# A minibinder against a CRP-like transcriptional regulator

The most distinctive residue of this site on the bacterial CRP-like cAMP-activated global transcriptional regulator is a loop arginine, which sits in a patch of mixed charge near a hydrophobic helix face and a set of strands. The structures and outcomes described here were all computed by a model, and nothing was tested in an assay.

Target sequence: MQGGLDILTRMDTLRKVAFFSTLGEPMLRDLAEACRPKHYRKGEILFLEGEPCPGLFIVHSGAVKIFKTSPGGREQVLTVESAGRPIAELAVLDEGPYPASAMAVEDTTVLLIPKGDFHRLCRQHPEIAFGIIRSLAGRFRRLVGLIEALAFLEVGQRLARWLLEKALREGRPTARGLEFSLDLTHQELAAQIGTVRELVSRTLSRFQQQGLLAVENRAIVILDLERLKQEAEGA

Starting binder, 76 residues: MSFLLERLKGMSGRQLRRFARRLLRYFGGNDQFRYLVEYLQDVLDNTDDDDELIDAIIIFMFIAVDQEEANERRRR

Co-folded model of the target and the binder:
């Protein structure tokens, strides 16, 4: 217990936090001096969903379950956070209520930086605020990347359906499979299925690499009709 | 995230459920995300309230992105 309270130990934990990771030692020491260590036994509640945020929590040791309670009283675990992880950091930034509850799942020590001290330290040391901005920008870029990845999966289904319908309507049997003319550019095809040219091109390349079709000149040969049907259904 | 919320609120209930199922497929093979997958699946299976589903999708995406960021940092 007492070993987790000295300044150097607090600084080591704070250094693990993404948005503090580039701060110099004087700023980490100021943050560490503002920290209040808090101890929780297994099963103790740190905070409940909807409560006002007292400050920034950082796990020093142990583990904290983040969860919501359904209207029927069921616990819905979202994640479990461990040493070096902040908890509910967005609530301290936007001054909103906690969006989920937190409970210790083992003997746990956290560092609490009270909200007022955190805001004061950000004003005194703009580098703290810039570290946070940089971290949030990184998360935003990852979120955009996720949205794009999900759009790519949907594009695959839409393109597979379009190809399947075209092959069944206009396809001519050949030794390798159904062949039809592609009388659209990739940009025109993208417009028909509600996407961009680049995603159509990448998806056709993926289908070709997987052996579902061959693209030759201005023709497409469906090599594996059954697997194309599976792509169209999202299986 | 006003942009994401507005986009989700513009979806029909059917579109929202399709989007949720895509998230489940995208993350469902990775045990790291088992709690999130179970959470979103439970909401999807048990709600008729589109706003509840929107909230769950937003929570899911933010935590998944945060966990991916944490994994990259541990590998450094």
């Amino acid at each position: 217990m007492q070993g987790g309270l000295d300044i150097l130990t607090r600084m080591d934990t704070l250094r693990k936090v993404a948005f503090f990771s580039t701060l110099g030692e004087p700023m980490l020491r100021d943050l560490a001096e503002a920290c209040r260590p808090k101890h929780y036994r297994k099963g103790e509640i740190l905070f409940l969903e909807g409560e006002p945020c007292p400050g920034l929590f950082i796990v020093h040791s142990g583990a904290v379950k983040i969860f919501k309670t359904s209207p029927g009283g069921r616990e819905q675990v979202l994640t479990v956070e461990s040493a070096g992880r902040p908890i509910a950091e967005l609530a301290v930034l936007d001054e909103g209520p906690y969006p989920a509850s937190a409970m210790a799942v083992e003997d746990t020590t956290v560092l609490l930086i009270p909200k007022g001290d955190f805001h004061r330290l950000c004003r005194q040391h703009p580098e703290i605020a810039f570290g946070i901005i940089r971290s949030l920008a990184g998360r935003f870029r990852r979120l955009v990347g996720l949205i794009e990845a999900l759009a790519f999966l949907e594009v695959g289904q839409r393109l597979a359906r379009w190809l399947l319908e075209k092959a069944l309507r206009e396809g001519r049997p050949t030794a390798r499979g159904l062949e039809f003319s592609l009388d659209l550019t990739h940009q025109e095809l993208a417009a028909q299925i509600g996407t961009v040219r680049e995603l159509v091109s990448r998806t056709l390349s993926r289908f070709q690499q997987q052996g579902l079709l061959a693209v030759e000149n201005r023709a497409i040969v469906i090599l594996d009709l059954e697997r194309l049907k599976q792509e169209a259904e999202g299986a | 995230m006003s942009f994401l919320l507005e986009r989700l609120k513009g979806m029909s209930g059917r579109q929202l459920r399709r989007f949720a199922r895509r998230l489940l497929r995208y993350f469902g093979g990775n045990d790291q995300f088992r709690y999130l997958v179970e959470y979103l699946q439970d909401v999807l299976d048990n709600t008729d309230d589109d706003d509840e589903l929107i909230d769950a999708i937003i929570i899911f995406m933010f935590i998944a992105v945060d966990q991916e960021e944490a994994n990259e940092r541990r590998r450094r």

Binder helix 2 lay along the target helix bearing Leu146 and Leu150, and helix 3 covered the strands around target Leu78. Helix 4 ran between these surfaces toward target Arg139, Arg142 and the loop arginine, Arg85. Each variant was compared with the template, meaning the best design up to that point. Replacements always refer to the binder.

## The charged patch and the aromatic contacts

The first variant changed Asp66 to Tyr. The aspartate in helix 4 had formed salt bridges with target Arg85 and Arg139, while lying close to the like charges of target Glu81 and Glu89. The variant was predicted to bind worse. The tyrosine rested against target Pro86 and Arg139, but losing the salt bridges probably cost more than relieving the repulsion gained.

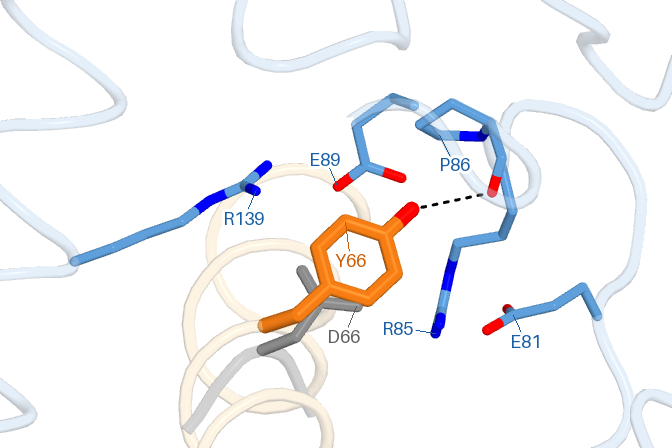
Asp66 to Tyr, with the old side chain in gray, the new one in orange, and target Glu81, Arg85, Pro86, Glu89 and Arg139 in blue. These views use one predicted model apiece and draw its polar contacts as dashes; some don't hold up in repeat predictions, and the text doesn't count them.

Phe27 to Val was combined with Tyr35 to Met. Phe27 in helix 2 had leaned on target Leu146, and Tyr35 in helix 3 on target Val77 and Val80. The pair scored below the template. Met35 found target Thr79 and Val80, whereas Val27 held no lasting contact. Valine was probably too short to reach the target, though either replacement could have contributed.

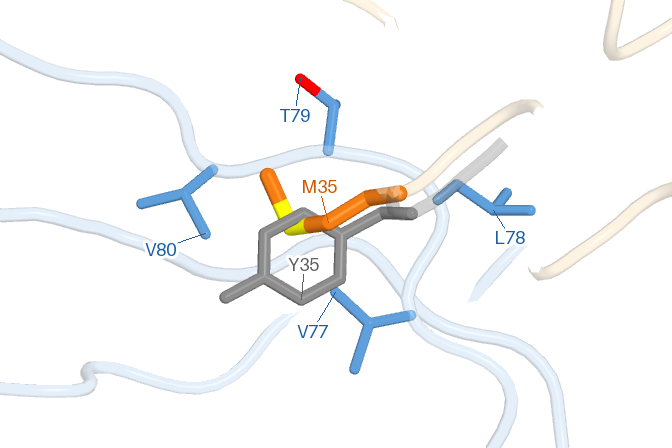
Tyr35 to Met beside target Val77, Leu78, Thr79 and Val80.

## Helices 1 and 4

Arg7 to Tyr came with Ala70 to Glu. Arg7 in helix 1 had only grazed target Ile147, as Ala70 in helix 4 had target Arg85. This variant was predicted to bind better and became the template. Tyr7 packed against Ile147, and Glu70 formed a salt bridge with Arg85. Binder Phe3 and Leu4 also settled against target Phe140 and Leu143, respectively. A ring suits a nonpolar surface and a carboxylate suits an arginine, so both replacements may have helped.

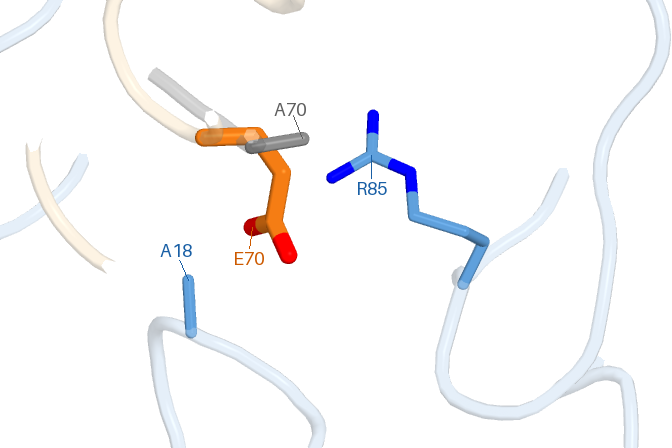
Ala70 to Glu beside target Ala18 and Arg85.

Leu4 to Phe was paired with Glu68 to Trp. Leu4 had rested on target Leu143, while Glu68 in helix 4 had scarcely reached target Arg142. The combination was computed to be strongly unfavorable. Phe4 lay on target Ile147 and Trp68 on target Arg142 and Leu146, but binder Phe3 lost its hold on target Phe140 and Ile147. The added bulk may have disturbed the seating of helix 1.

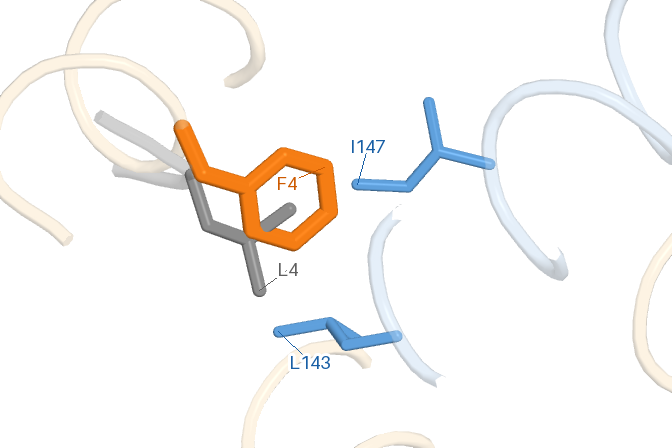
Leu4 to Phe beside target Leu143 and Ile147.

Met61 to Leu altered a helix 4 residue that had lain against target Leu143 and Leu146. It was predicted to destabilize the complex. The leucine kept both partners, yet binder Phe3 and Leu4 lost contacts with the target helix. Flexible, unbranched methionine perhaps left helix 1 more room to pack.

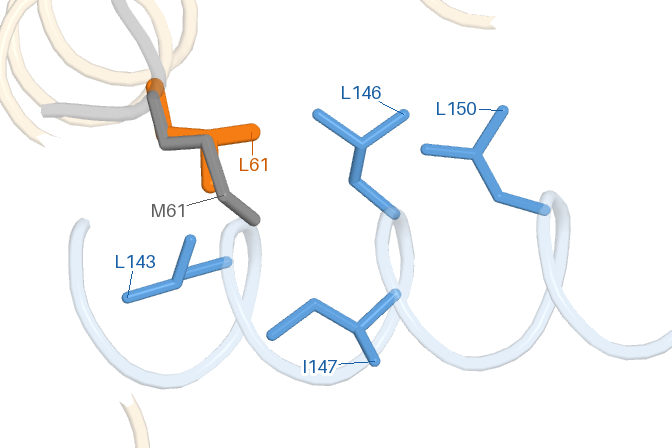
Met61 to Leu among target Leu143, Leu146, Ile147 and Leu150.

Another variant joined Phe62 to Ile with Glu70 to Ile. In helix 4, Phe62 had contacted target Leu143, and Glu70 had paired with target Arg85. It scored below the template. Ile62 hardly reached the leucine, and Ile70 lay against the arginine with no charge to offer. Either loss could explain the result.

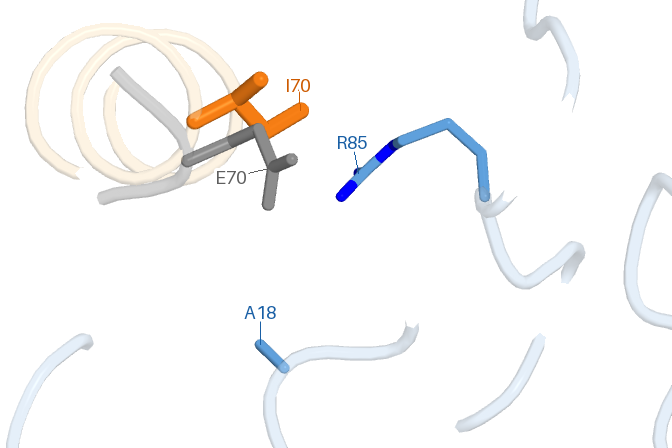
Glu70 to Ile beside target Ala18 and Arg85.

## Helices 2 and 3 and the target strands

Phe27 to Val returned alongside Asn46 to Tyr. Phe27 had touched target Leu146, and Asn46 in helix 3 had brushed target Arg74. The variant was predicted to bind worse. Val27 again had no stable partner, and Tyr46 only skimmed target Pro71 and Arg74. Both variants carrying Val27 had now fallen behind, which suggested that the ring was useful, although its removal was never tried alone.

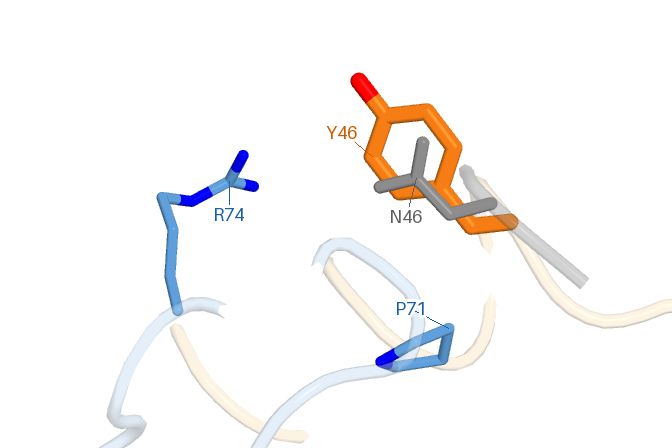
Asn46 to Tyr near target Pro71 and Arg74.

Tyr35 to Ile and Tyr39 to Lys were made together in helix 3. Tyr35 had covered target Val77 and Val80, and Tyr39 target Gln76 and Leu78. The variant scored far below the template. Neither new side chain kept a consistent contact, and the binder shifted. Its Asp51 picked up a salt bridge with target Arg74, while its Asp42 and Ile59 lost contacts with the strands. The tyrosines, one or both, probably helped hold helix 3 in place.

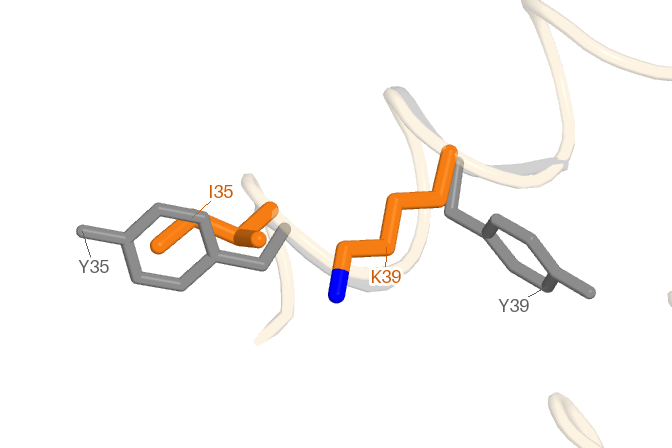
Tyr39 to Lys and Tyr35 to Ile, with the old binder laid onto the new pose and no target residue close enough to be drawn.

## The face of the target helix

Tyr26 to Val accompanied Val65 to His. Tyr26 in helix 2 had spread over target Leu146, Ala149, Leu150 and Leu153, while Val65 in helix 4 had nestled among target Arg139, Arg142 and Leu143. The pair was predicted to bind much worse. No reliable pose emerged, so the new contacts could not be read. Removing a broad aromatic contact and putting a larger, polar ring in valine's place were both plausible causes.

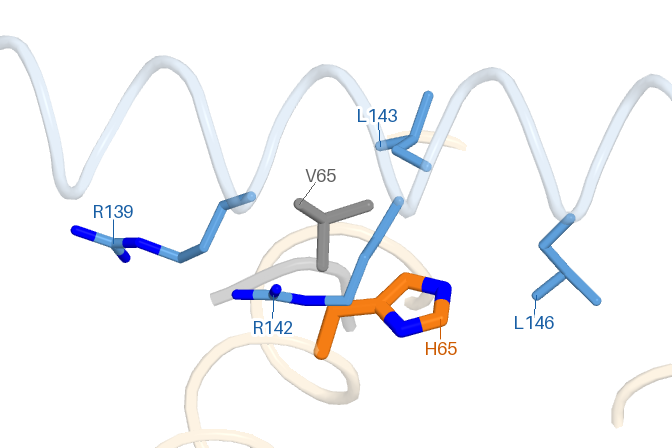
Val65 to His, shown with target Arg139, Arg142, Leu143 and Leu146.

Val65 to Leu was tried with Arg73 to Lys. Val65 had occupied that same niche by target Leu143, and Arg73, farther along helix 4, had touched target Ala18 and hydrogen-bonded to the backbone of target Lys16. The change was computed to be very unfavorable. Leu65 contacted target Arg142, Leu143 and Leu146 and made a backbone hydrogen bond with Arg142, but binder Phe62 left Leu143. Lys73 lost the bond to Lys16 and hardly met Ala18. Crowding at position 65 may have compounded that loss.

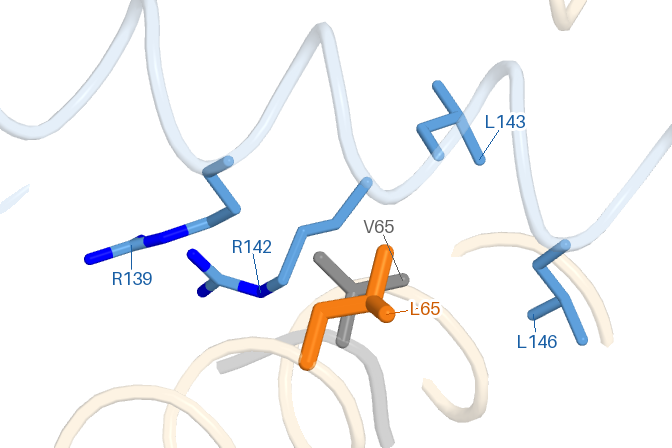
Val65 to Leu among target Arg139, Arg142, Leu143 and Leu146.

Leu23 to Trp enlarged a helix 2 residue that had sat against target Leu150. It was predicted to destabilize the complex severely. The tryptophan reached target Leu146, Ile147 and Leu150, but binder Phe3, Leu4 and Phe19 each lost a contact with that helix. The large ring apparently gained its own contacts by displacing its neighbors.

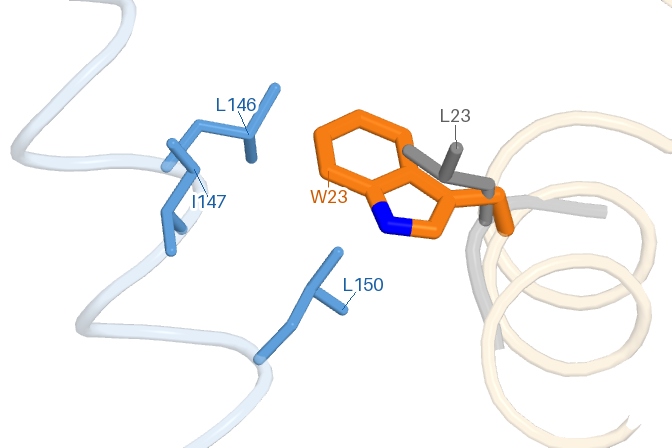
Leu23 to Trp against target Leu146, Ile147 and Leu150.

## The rim of the interface

Asp42 to Glu lengthened a helix 3 side chain that had formed a salt bridge with target Arg74 and a hydrogen bond with target Gln76. The variant scored level with the template and was not adopted. Glu42 kept the salt bridge and rested against Gln76 without the hydrogen bond. Charge seemed to matter more than length here.

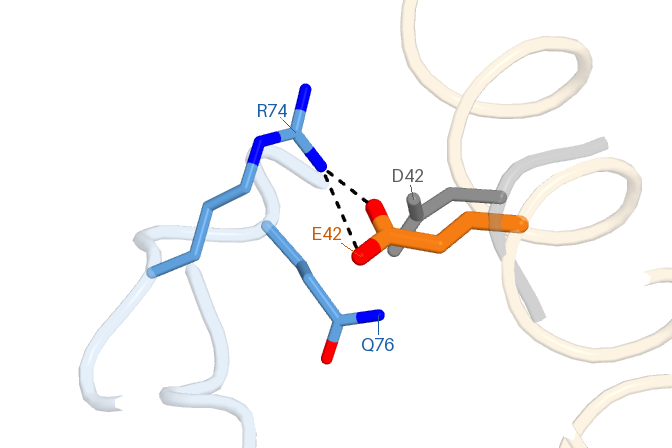
Asp42 to Glu beside target Arg74 and Gln76.

Arg25 to Leu was combined with Glu70 to Tyr. Arg25 in helix 2 had hydrogen-bonded to the backbone of target Gly234, and Glu70 had paired with target Arg85. The variant was predicted to bind worse. Leu25 lay on target Leu153 and Tyr70 on Arg85. Each had traded a polar interaction for simple packing, which probably did not compensate.

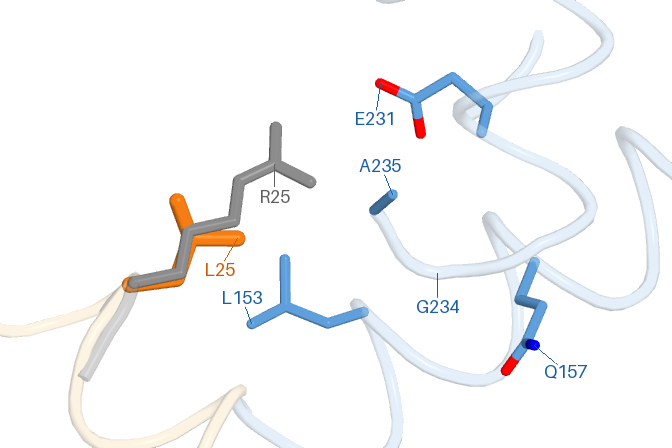
Arg25 to Leu near target Leu153, Gln157, Glu231, Gly234 and Ala235.

Leu4 to Phe reappeared with Glu70 to Gln, replacing the residues that had met target Leu143 and Arg85, respectively. This pair was computed to be unfavorable. Gln70 hydrogen-bonded to Arg85 but could not form a salt bridge. Phe4 again lay on target Ile147, and binder Phe3 again lost its contacts, so both the missing charge and the larger ring were suspects.

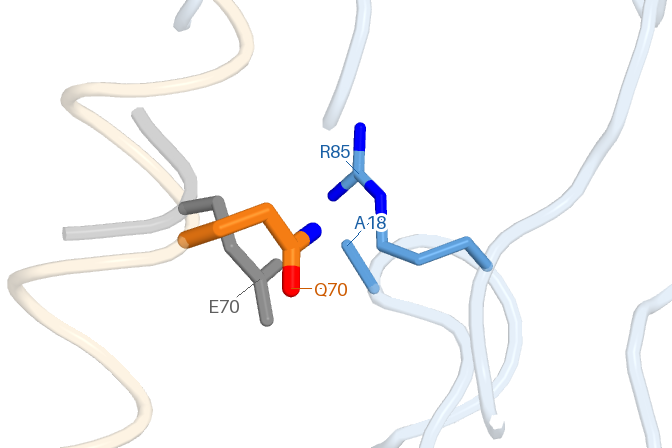
Glu70 to Gln beside target Ala18 and Arg85.

Arg25 to Gln and Glu70 to Ala altered the partners of target Gly234 and Arg85 once more. The result scored below the template. Gln25 contacted target Leu153 without the backbone bond, and Ala70 was only just within reach of Arg85. Every variant that removed Glu70 had fared worse, consistent with a useful salt bridge, though each also carried a second replacement.

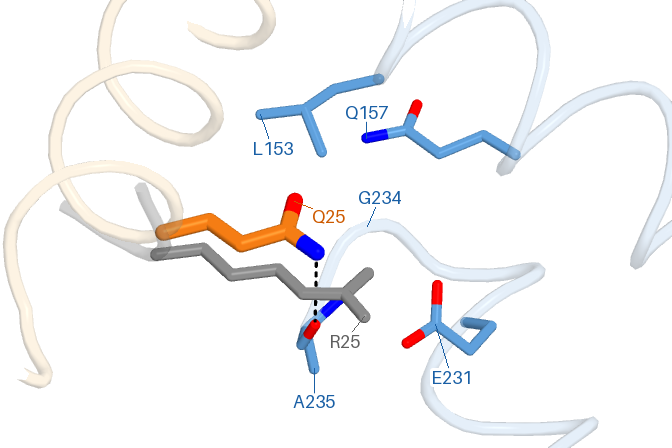
Arg25 to Gln near target Leu153, Gln157, Glu231, Gly234 and Ala235.

Arg73 to Lys was then made alone, at the residue that had engaged target Ala18 and the backbone of target Lys16. It was predicted to destabilize the complex. The lysine still touched Ala18 but lacked the hydrogen bond, suggesting that arginine's reach and guanidinium group mattered beyond its charge. The penalty was milder than when Leu65 came with it, so the leucine had probably done harm of its own.

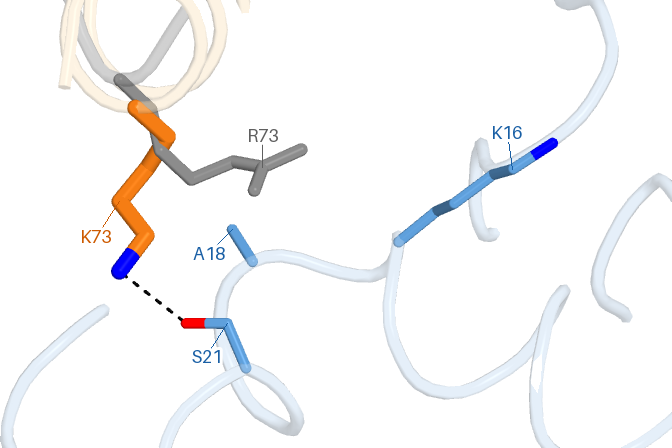
Arg73 to Lys beside target Lys16, Ala18 and Ser21.

Arg22 to Asn shortened a helix 2 side chain that, in the template, had lain against target Leu153 and Glu154. The variant was predicted to bind better and took over as the template. Asn22 stayed on Leu153 and added a hydrogen bond to target Gln157, a natural partner for a short amide. That bond may explain the gain, which came even though binder Phe3 and Glu72 lost contacts. Their contacts were evidently not essential, a reason for caution in blaming earlier setbacks on them.

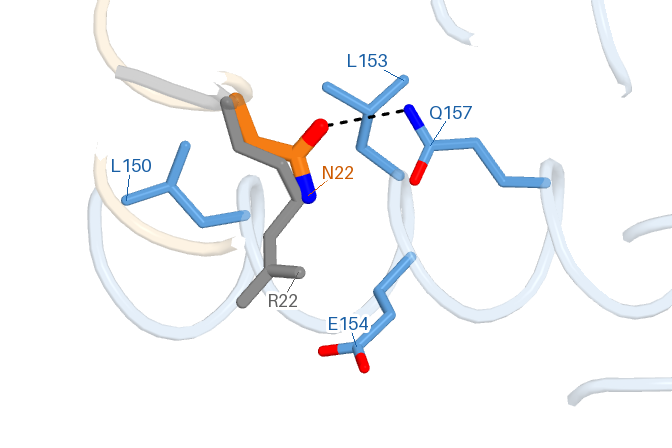
Arg22 to Asn beside target Leu150, Leu153, Glu154 and Gln157.

Tyr35 to Leu replaced the ring that had covered target Val77 and Val80. It was computed to be about neutral, and the tyrosine was retained. Leu35 made only light contact with the target strand from Val77 to Val80. The ring therefore seemed dispensable, hinting that the earlier shift in pose owed more to Lys39 or to isoleucine's particular shape.

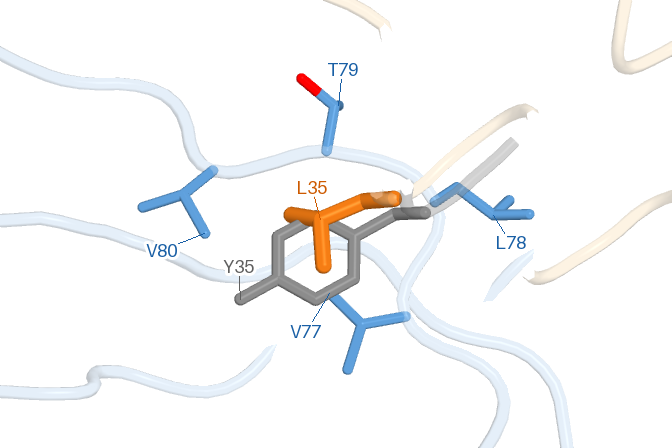
Tyr35 to Leu beside target Val77, Leu78, Thr79 and Val80.

## The whole interface

The best design carried Arg7 to Tyr, Arg22 to Asn and Ala70 to Glu. It scored far above the starting binder, and its interface was predicted with confidence.

Final binder: MSFLLEYLKGMSGRQLRRFARNLLRYFGGNDQFRYLVEYLQDVLDNTDDDDELIDAIIIFMFIAVDQEEENERRRR

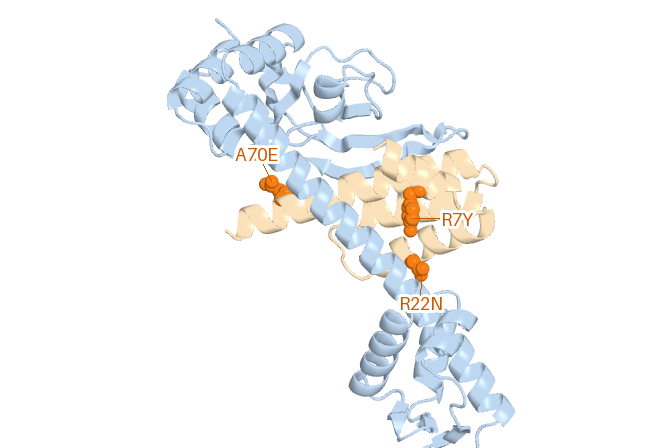
The final complex, with the target in pale blue, the binder in pale orange and the side chains that differ from the start as orange spheres.

## What the target wants

On the target helix from Leu143 to Leu150, the predictions favored closely fitted nonpolar side chains: binder Leu4, Leu23, Met61 and Val65, with rings at positions 7, 26 and 27. Binder Tyr39 covered the strands around target Leu78, joined by the untested Leu36, Ile59 and Ile63, while position 35 accepted tyrosine or leucine.

Around these surfaces, the predictions favored acids at binder positions 66 and 70 facing target Arg85, and either acid at 42 facing target Arg74. They also favored asparagine at 22 for target Gln157, arginine at 73 for the target's Lys16 backbone, and probably arginine at 25, which paired with target Glu231 in the final model.

The predictions argued against extra bulk at binder positions 4, 23 and 65, leucine at 61, shrinking the rings at 26, 27, 39 and 62, and trading salt bridges for packing alone. Of these warnings, those for positions 23, 61 and 66 rested on single replacements, while the others were less certain because they came from paired ones.